# A nanobody against the EH domain of PAN1

The starting design is a nanobody (VHH) whose three binding loops rest on a mostly helical surface of its target, the EH domain of actin cytoskeleton-regulatory complex protein PAN1 from Kluyveromyces lactis.

Target sequence: DQAKFEKLFRSVVTPGSNTITGDQCRNILVKSGLQPHQLAKIWTLSDTNKAGVLLFPEFALAMYLVNSVLQGDSIPYELDSRTKAEVSSF

Starting design: EVQLVESGGGLVQPGGSLRLSCAASGFTSSIQVTGWFRQAPGQEREFVALIIWRTGSTDYSDSAKGRFTISRDNAKNTVYLQMNSLKPEDTGVYFCAAARYFGLLSRPDDYDYWGQGTQVTVSS

Structure prediction before any mutation:
Amino acid sequence: DQAKFEKLFRSVVTPGSNTITGDQCRNILVKSGLQPHQLAKIWTLSDTNKAGVLLFPEFALAMYLVNSVLQGDSIPYELDSRTKAEVSSF
Amino acid sequence: EVQLVESGGGLVQPGGSLRLSCAASGFTSSIQVTGWFRQAPGQEREFVALIIWRTGSTDYSDSAKGRFTISRDNAKNTVYLQMNSLKPEDTGVYFCAAARYFGLLSRPDDYDYWGQGTQVTVSS
């Protein structure tokens, strides 16, 4: 489902940009119906480079985390080091 | 492996109401989003409304907002579309659709499973 998330990413980001802003991402994620504190934690985990914006791999991680919570999983306190390395290496 | 069956369509006068049902069966635990689309002859399928199964969060097209209400009954694996104040331009085949993942909201290509549709005709 990365192709579906990439299509969504491209449709939302500013033309010519390779990052999604916090406001752009919030407009998508709020539609899930998750609580604000859940979305804030997901954002913090997904912004692995602490850049204040997300590259596509980080956005895909955010979408994965949202879907995991919608399936009944909890939000991890922190990402495991393999996941963090894979996402931030872009 | 998920089947969706719509019901509740019919002929109704302008200003009238109909309630559509979408009953899901099969591997329904995989469903995260259920949506309604409609299609007039010769036109593309058009988004009407969606609901997130877990949270109950809803979204509507501009044409549906204020007139239509989507709801769910998780015990029956059924989603409803209550349509009020119907207009001739609401005429079409209404399709129920379901998606396994949140993040794909208003486009037909975003949905994994589709019903066969139920006809709604609004005519005086």

Residues are numbered sequentially along each chain, not by an antibody scheme. In the binder's CDR3, Phe102 lies among target Ile28, Lys31, Ser32, Met63, Val66 and Leu70, while its backbone hydrogen-bonds to target Asn67. Binder Tyr101 rests against target Asp1 and Asn67, and binder Asp112 forms a salt bridge with target Lys4.

In CDR2, binder Arg54, Thr55 and Ser57 hydrogen-bond to the target's backbone, and binder Asp59 pairs with target Lys31. The binder's Ile52 and, from CDR1, Gln32 both touch target Leu70.

All structures and binding effects here are computed estimates that only experiments could confirm.

## 1. p.Tyr101Asn

The mutation p.Tyr101Asn ranks slightly worse than the starting design and is not kept. The binder's tyrosine lies against target Asp1 and Asn67; asparagine still touches Asn67 and hydrogen-bonds to Asp1. Binder Arg100 also gains a salt bridge to target Asp1, while binder Arg54 loses its hydrogen bond to the backbone of target Leu70. The new polar contacts may not quite repay the loss of nonpolar surface.

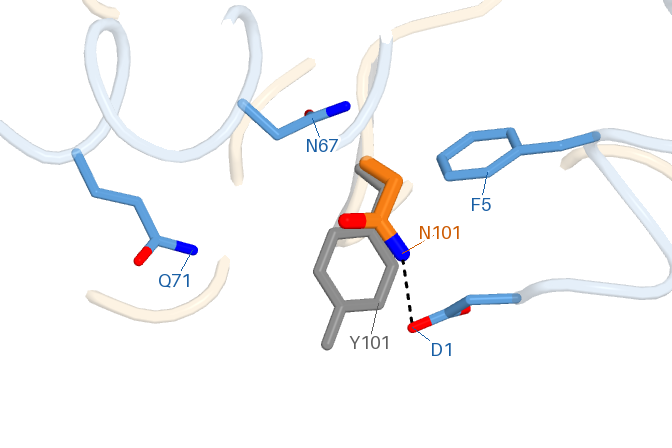
The p.Tyr101Asn site, with the old side chain in gray, the new one in orange and target Asp1, Phe5, Asn67 and Gln71 in blue. These views use one predicted model apiece and draw its polar contacts as dashes; some don't hold up in repeat predictions, and the text doesn't count them.

## 2. p.Arg100Tyr

In CDR3, p.Arg100Tyr is predicted to be harmful, so the starting design stays. The binder's arginine only grazes target Asp1, and tyrosine makes no lasting contact. Farther away, binder Gln32 and Ile52 both lose touch with target Leu70. Removing a positive charge near an aspartate may cost some attraction, and the distant losses suggest a shift in how the binder sits.

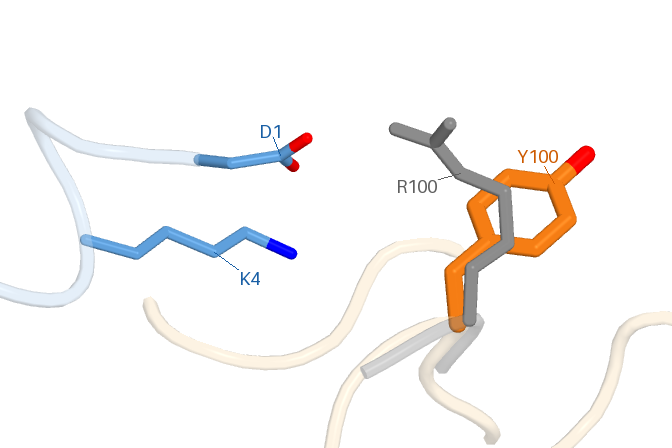
Binder p.Arg100Tyr beside target Asp1 and Lys4.

## 3. p.Gln32Asn/p.Ile52Val/p.Tyr101Leu

The variant p.Gln32Asn/p.Ile52Val/p.Tyr101Leu scores above the starting design and becomes the best design so far. Where binder Gln32 only touches target Leu70, the shorter Asn32 also hydrogen-bonds to target Asn67 and Gln71. Amides pair well because each can both donate and accept hydrogen bonds.

Binder Val52 keeps isoleucine's contacts with target Ser32 and Leu70. Binder Leu101 adds target Phe5 to tyrosine's partners, and binder Arg100 gains a salt bridge to target Asp1. This variant alone cannot divide the credit among its mutations.

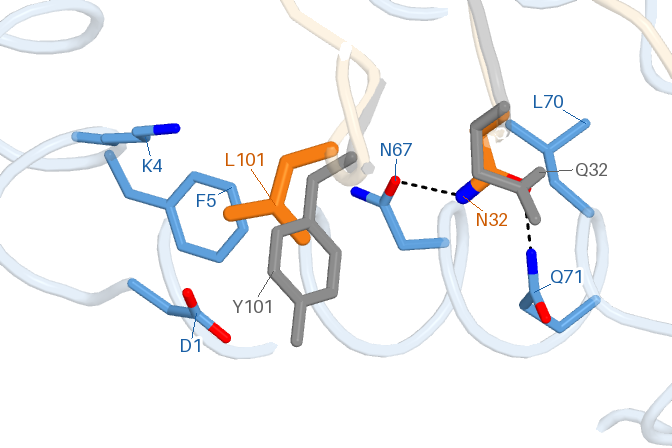
Binder p.Tyr101Leu and p.Gln32Asn with target Asp1, Lys4, Phe5, Asn67, Leu70 and Gln71.

## 4. p.Leu101Tyr

The reversion p.Leu101Tyr ranks worse than the best design so far, so leucine stays. Both side chains reach target Asp1, Phe5 and Asn67 here. With tyrosine, however, binder Arg100 loses its salt bridge, binder Asn32 no longer nestles against target Gln71, and binder Phe102 leaves target Val66. This isolates a benefit of leucine, perhaps because the larger ring displaces its neighbours.

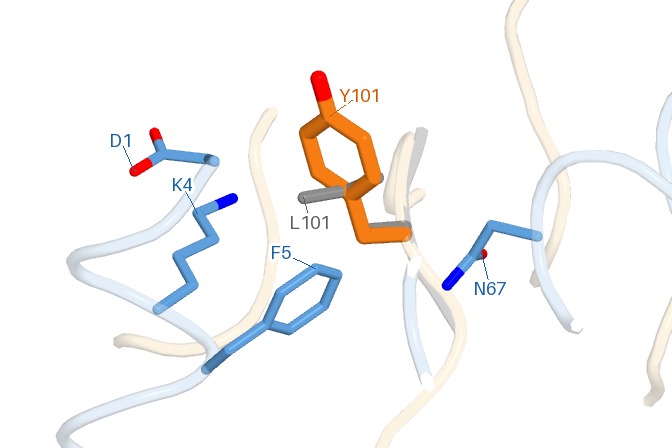
Binder p.Leu101Tyr among target Asp1, Lys4, Phe5 and Asn67.

## 5. p.Arg107Gly

The mutation p.Arg107Gly is predicted to be harmless but brings no gain, and it is not carried forward. The binder's arginine touches target Lys7, bringing like charges together. Glycine removes both the contact and the repulsion, effects that may cancel. The salt bridge from binder Asp59 to target Lys31 also disappears.

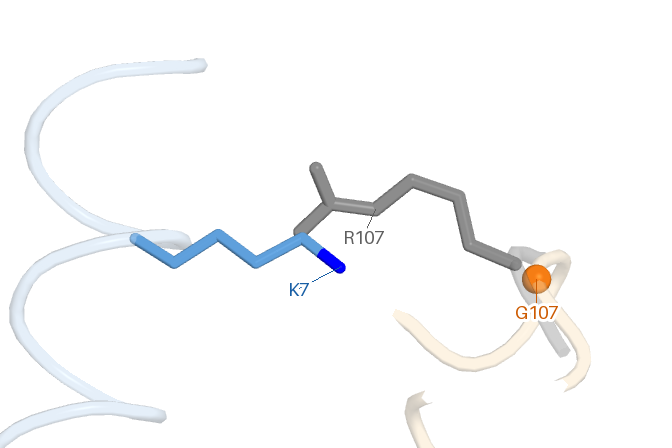
Binder p.Arg107Gly next to target Lys7.

## 6. p.Ser57Thr

With p.Ser57Thr, the design probably ranks worse, and serine is retained. Binder Ser57 hydrogen-bonds to the backbone of target Lys31, whereas threonine leans on target Ser32 and Gly33 instead. Binder Val52 parts from target Ser32, and binder Asp59 loses its salt bridge. The added methyl group may keep the hydroxyl from lining up with the backbone.

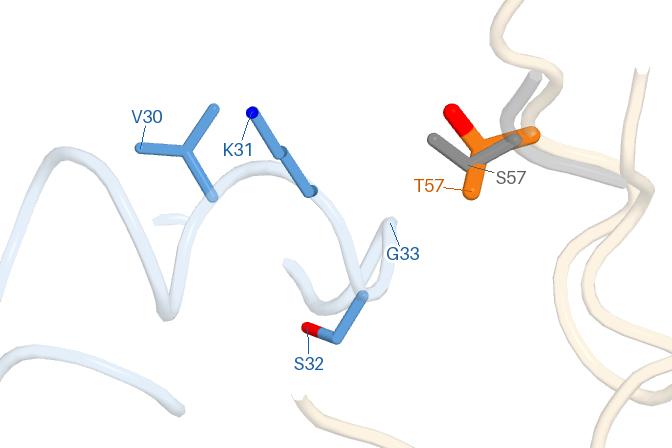
Binder p.Ser57Thr alongside target Val30, Lys31, Ser32 and Gly33.

## 7. p.Tyr111Phe

The p.Tyr111Phe variant is predicted to bind better and becomes the best design so far. Neither ring makes steady contact with the target. Elsewhere, binder Leu104 settles against target Lys4 and Phe5, and binder Asn32 gains a hydrogen bond to the backbone of target Asn67, although binder Phe102 leaves target Ile28 and Met63. The benefit appears indirect, possibly because removing the hydroxyl changes how CDR3 folds.

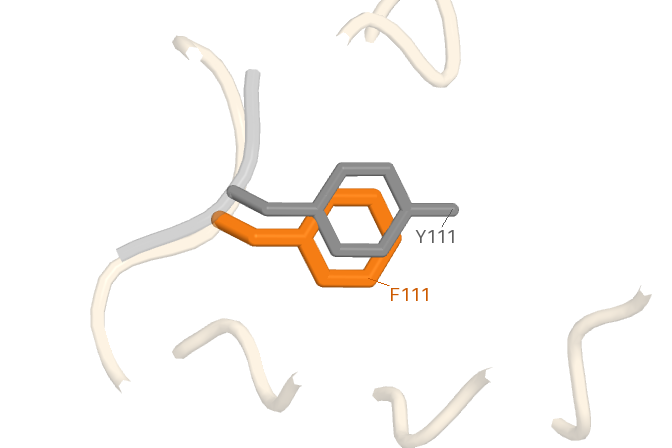
Binder p.Tyr111Phe, with no target residue close enough to draw.

## 8. p.Ser106Thr

The mutation p.Ser106Thr scores about level with the best design so far and is not adopted. Neither side chain has a stable partner on the target, which may explain why an extra methyl group matters little here. Binder Leu101 gains contact with target Asn67, while binder Leu105 loses target Ser11.

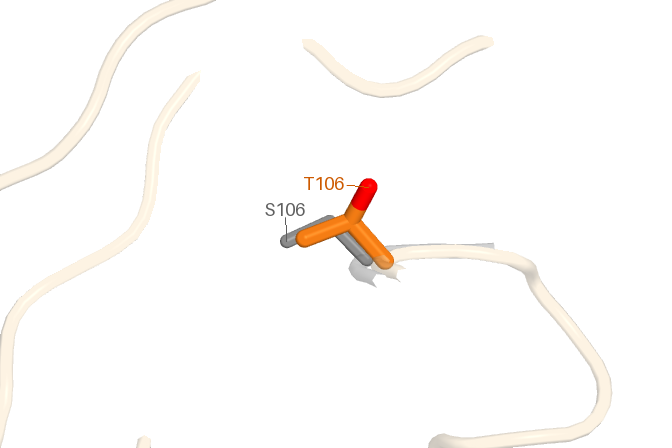
Binder p.Ser106Thr, with no target residue near enough to appear.

## 9. p.Asp59Tyr

In CDR2, p.Asp59Tyr scores below the best design so far and is dropped. The binder's aspartate forms a salt bridge with target Lys31, while tyrosine finds no steady partner. Contacts shift in CDR3 too: binder Leu104 leaves target Lys4 and Phe5, and binder Asp110 pairs with target Lys7. The cost could come from losing all contact with target Lys31 or from this wider rearrangement.

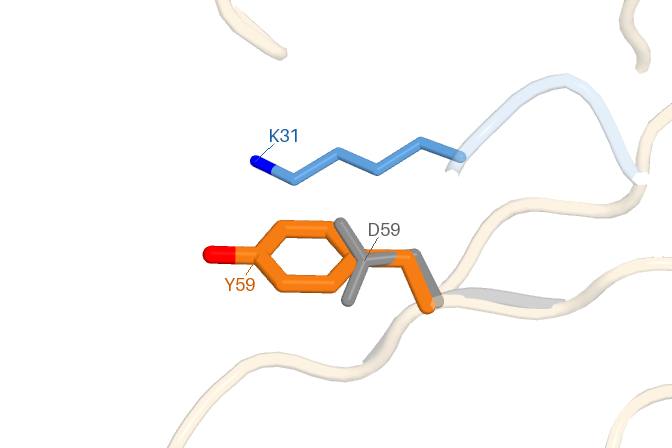
Binder p.Asp59Tyr near target Lys31.

## 10. p.Ile31Ser

In CDR1, p.Ile31Ser ranks slightly better and joins the best design so far. Both side chains only brush target Gln71, and the one added contact is between binder Leu101 and target Asn67. A polar residue may suit this edge of the interface better than a hydrophobic one, but the local contacts do not explain the gain.

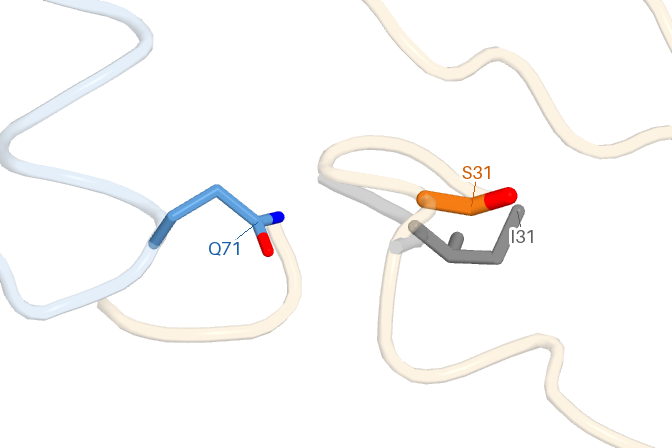
Binder p.Ile31Ser beside target Gln71.

## 11. p.Ser31Gln/p.Arg54Gln/p.Asp59Ile

Together, p.Ser31Gln/p.Arg54Gln/p.Asp59Ile are predicted to be harmful, and none is kept. Binder Gln31, like serine, hardly reaches target Gln71. Binder Gln54 stays against target Leu70 without arginine's hydrogen bond to its backbone, and binder Ile59 stays against target Lys31 without the salt bridge. Binder Phe102 and Leu104 also exchange some partners. The polar losses may add up, but no single mutation can be blamed.

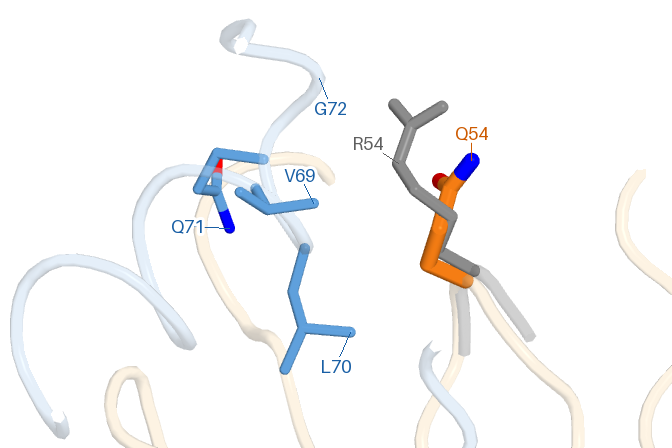
Binder p.Arg54Gln with target Val69, Leu70, Gln71 and Gly72.

## 12. p.Ser31Lys

The p.Ser31Lys variant ranks about the same as the best design so far, which keeps its serine. The binder's new lysine likewise only skims target Gln71, although binder Ser29 gains hydrogen bonds to that residue. Since a long, charged side chain does as well as a small polar one, this position probably faces mostly solvent.

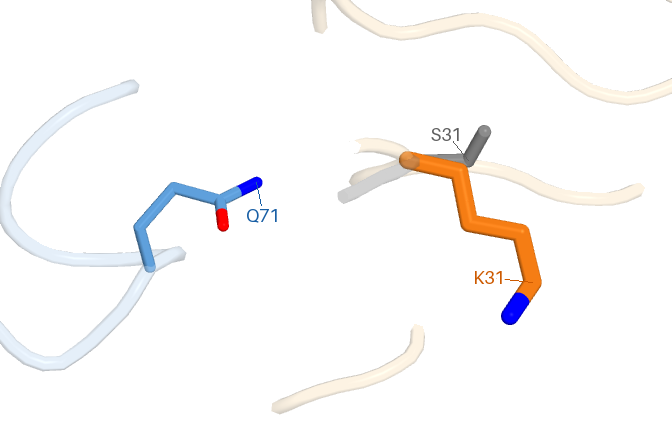
Binder p.Ser31Lys near target Gln71.

## 13. p.Asp59Gln

The mutation p.Asp59Gln is predicted to be harmless, though no improvement, and aspartate remains. Glutamine gives up the salt bridge but still lies against target Lys31, while binder Ser29 and Arg54 gain hydrogen bonds to target Gln71. A negative charge at binder position 59 thus seems dispensable, although the new bonds may be compensating for its loss.

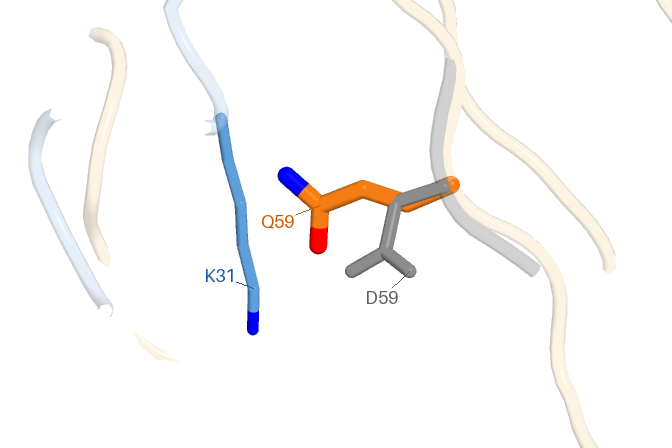
Binder p.Asp59Gln next to target Lys31.

## 14. p.Ser31Ile/p.Asn32Gln/p.Thr55Ser

The combination p.Ser31Ile/p.Asn32Gln/p.Thr55Ser scores far below the best design so far and is discarded. Binder Ile31 remains at the fringe of target Gln71. Binder Gln32 keeps the hydrogen bonds to target Asn67 and Gln71 but loses touch with Leu70. Binder Ser55 still bonds to the backbone of target Ser32, yet lacks threonine's close fit against that residue.

Binder Arg100 also loses its salt bridge, and binder Leu101 leaves target Asn67. The mutations cannot be separated, but the result suggests that hydrogen bonds do not suffice when the packing around them loosens.

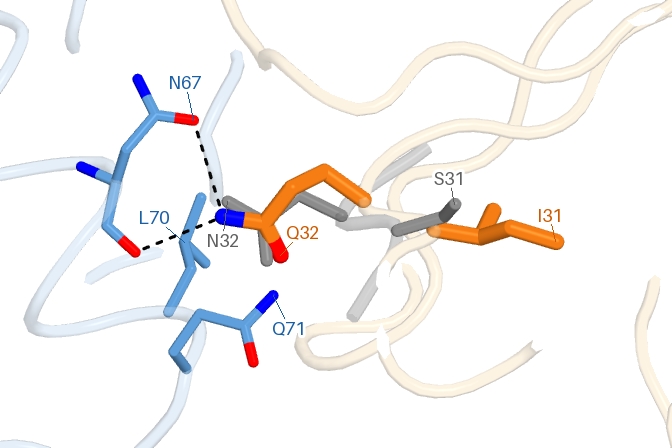
Binder p.Asn32Gln and p.Ser31Ile with target Asn67, Leu70 and Gln71.

## 15. p.Arg54Leu

With p.Arg54Leu, the ranking is essentially unchanged, and arginine stays. Leucine preserves the contact with target Leu70 but cannot hydrogen-bond to its backbone as arginine does. The backbone of binder Ser29 gains a bond to target Gln71. A nonpolar contact with the target's leucine appears to be an adequate substitute.

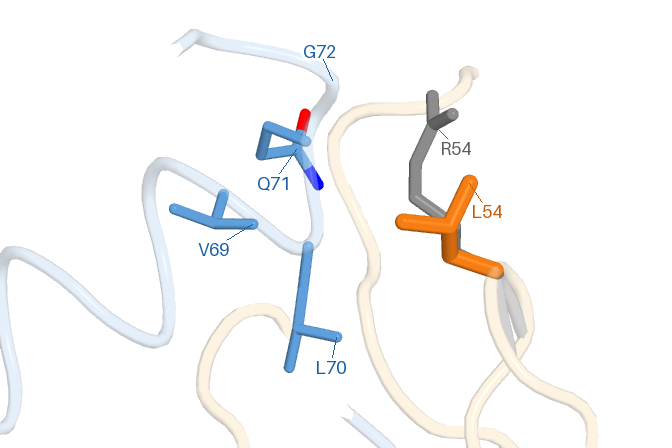
Binder p.Arg54Leu beside target Val69, Leu70, Gln71 and Gly72.

## 16. p.Arg54Thr

The p.Arg54Thr variant scores on a par with the best design so far and is not taken up. Threonine keeps the hydrogen bond to the backbone of target Leu70 but gives up the packing, and binder Ser29 again bonds to target Gln71. Either kind of contact seems sufficient at binder position 54 when it is the only position mutated.

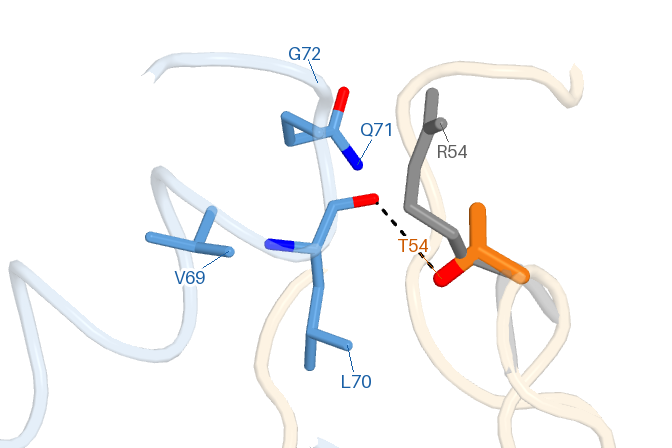
Binder p.Arg54Thr alongside target Val69, Leu70, Gln71 and Gly72.

## 17. p.Asn32Tyr

The design carrying p.Asn32Tyr is predicted to bind worse, so asparagine is retained. Binder Asn32 hydrogen-bonds to target Asn67 and Gln71 and touches Leu70; tyrosine holds none of these contacts. Binder Ser30 and Ser31 engage the target's Leu70–Gln71 stretch instead, without making up the loss. The ring is probably too large for the space the small amide occupies.

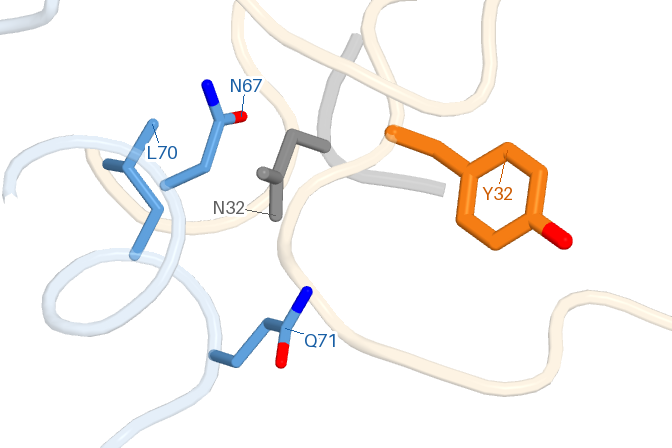
Binder p.Asn32Tyr near target Asn67, Leu70 and Gln71.

## 18. p.Asn32Gln/p.Val52Ile/p.Leu101Phe

The variant p.Asn32Gln/p.Val52Ile/p.Leu101Phe ranks far worse than the best design so far and is set aside. This time binder Gln32 loses all steady contact with the target. Binder Ile52 touches target Leu70 as valine does, while binder Phe101 keeps target Asp1 and Asn67 but loses Phe5. The salt bridges of binder Asp59 and Arg100 vanish as well. Each mutation enlarges a side chain, so their combined bulk may unseat the loops.

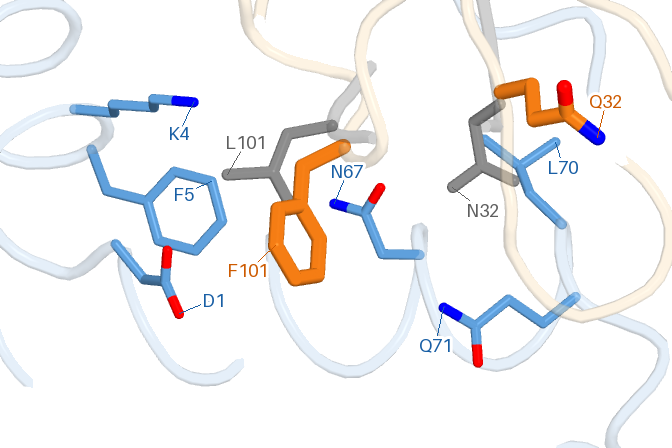
Binder p.Leu101Phe and p.Asn32Gln with target Asp1, Lys4, Phe5, Asn67, Leu70 and Gln71.

## 19. p.Gly103Ala

The mutation p.Gly103Ala is predicted to be harmful, and glycine stays. Binder Gly103 lightly touches target Leu8, Ile28 and Met63; alanine makes similarly faint contact with target Lys4, Leu8 and Met63. The adjacent binder Phe102 trades target Val66 for Met63, and binder Asp59 loses its salt bridge. There may be no room for a methyl group, or the loop may need a backbone shape that glycine adopts more easily.

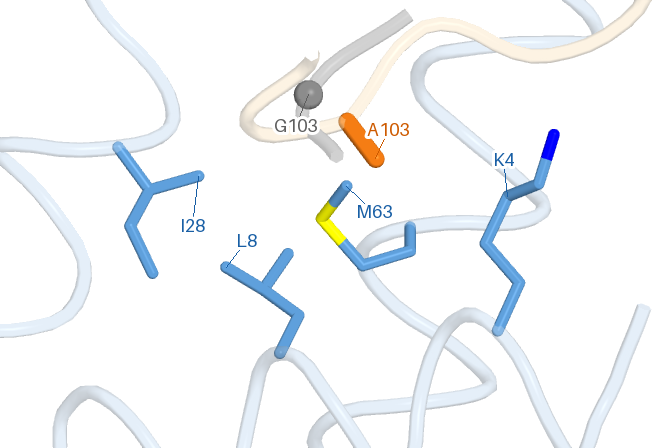
Binder p.Gly103Ala among target Lys4, Leu8, Ile28 and Met63.

## The design and its target

The best design overall is variant 10, which carries p.Ile31Ser/p.Gln32Asn/p.Ile52Val/p.Tyr101Leu/p.Tyr111Phe. It ranks far better than the starting design, and its interface is predicted with confidence.

Final design: EVQLVESGGGLVQPGGSLRLSCAASGFTSSSNVTGWFRQAPGQEREFVALIVWRTGSTDYSDSAKGRFTISRDNAKNTVYLQMNSLKPEDTGVYFCAAARLFGLLSRPDDFDYWGQGTQVTVSS

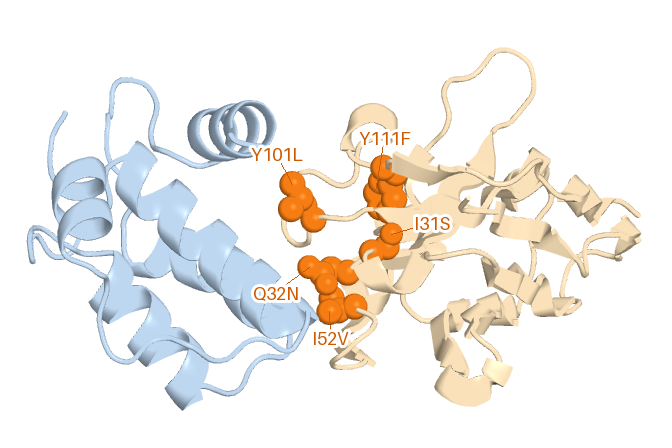
The whole final complex, with the target in pale blue, the binder in pale orange and the side chains that differ from the start as orange spheres.

The predictions favor a hydrophobic CDR3 laid across the target's helices. Binder Phe102 sits among target Lys31, Ser32, Val66 and Leu70, while binder Leu104 and Leu105 cover the target helix from Lys4 to Ser11, and binder Asp112 pairs with target Lys4. No variant mutates these binder residues, so their importance is inferred from contacts alone. Where CDR3 is tested, the predictions prefer arginine at 100 near target Asp1, leucine at 101 against target Phe5, glycine at 103 and, away from the interface, phenylalanine at 111.

Around this core they favor compact polar side chains. Binder Asn32 bonds to target Asn67 and Gln71, while binder Thr55 and, probably, Ser57 suit the exposed backbone of target Ser32 and Lys31. Other binder positions are more forgiving: 31 accepts serine or lysine, 54 arginine, leucine or threonine, and 59 aspartate or glutamine.

The predictions argue against tyrosine at binder positions 32, 59, 100 and 101, against even a methyl group at 103, and against enlarging 32, 52 and 101 together. On this target they favor close-fitting side chains that leave their neighbours' contacts intact.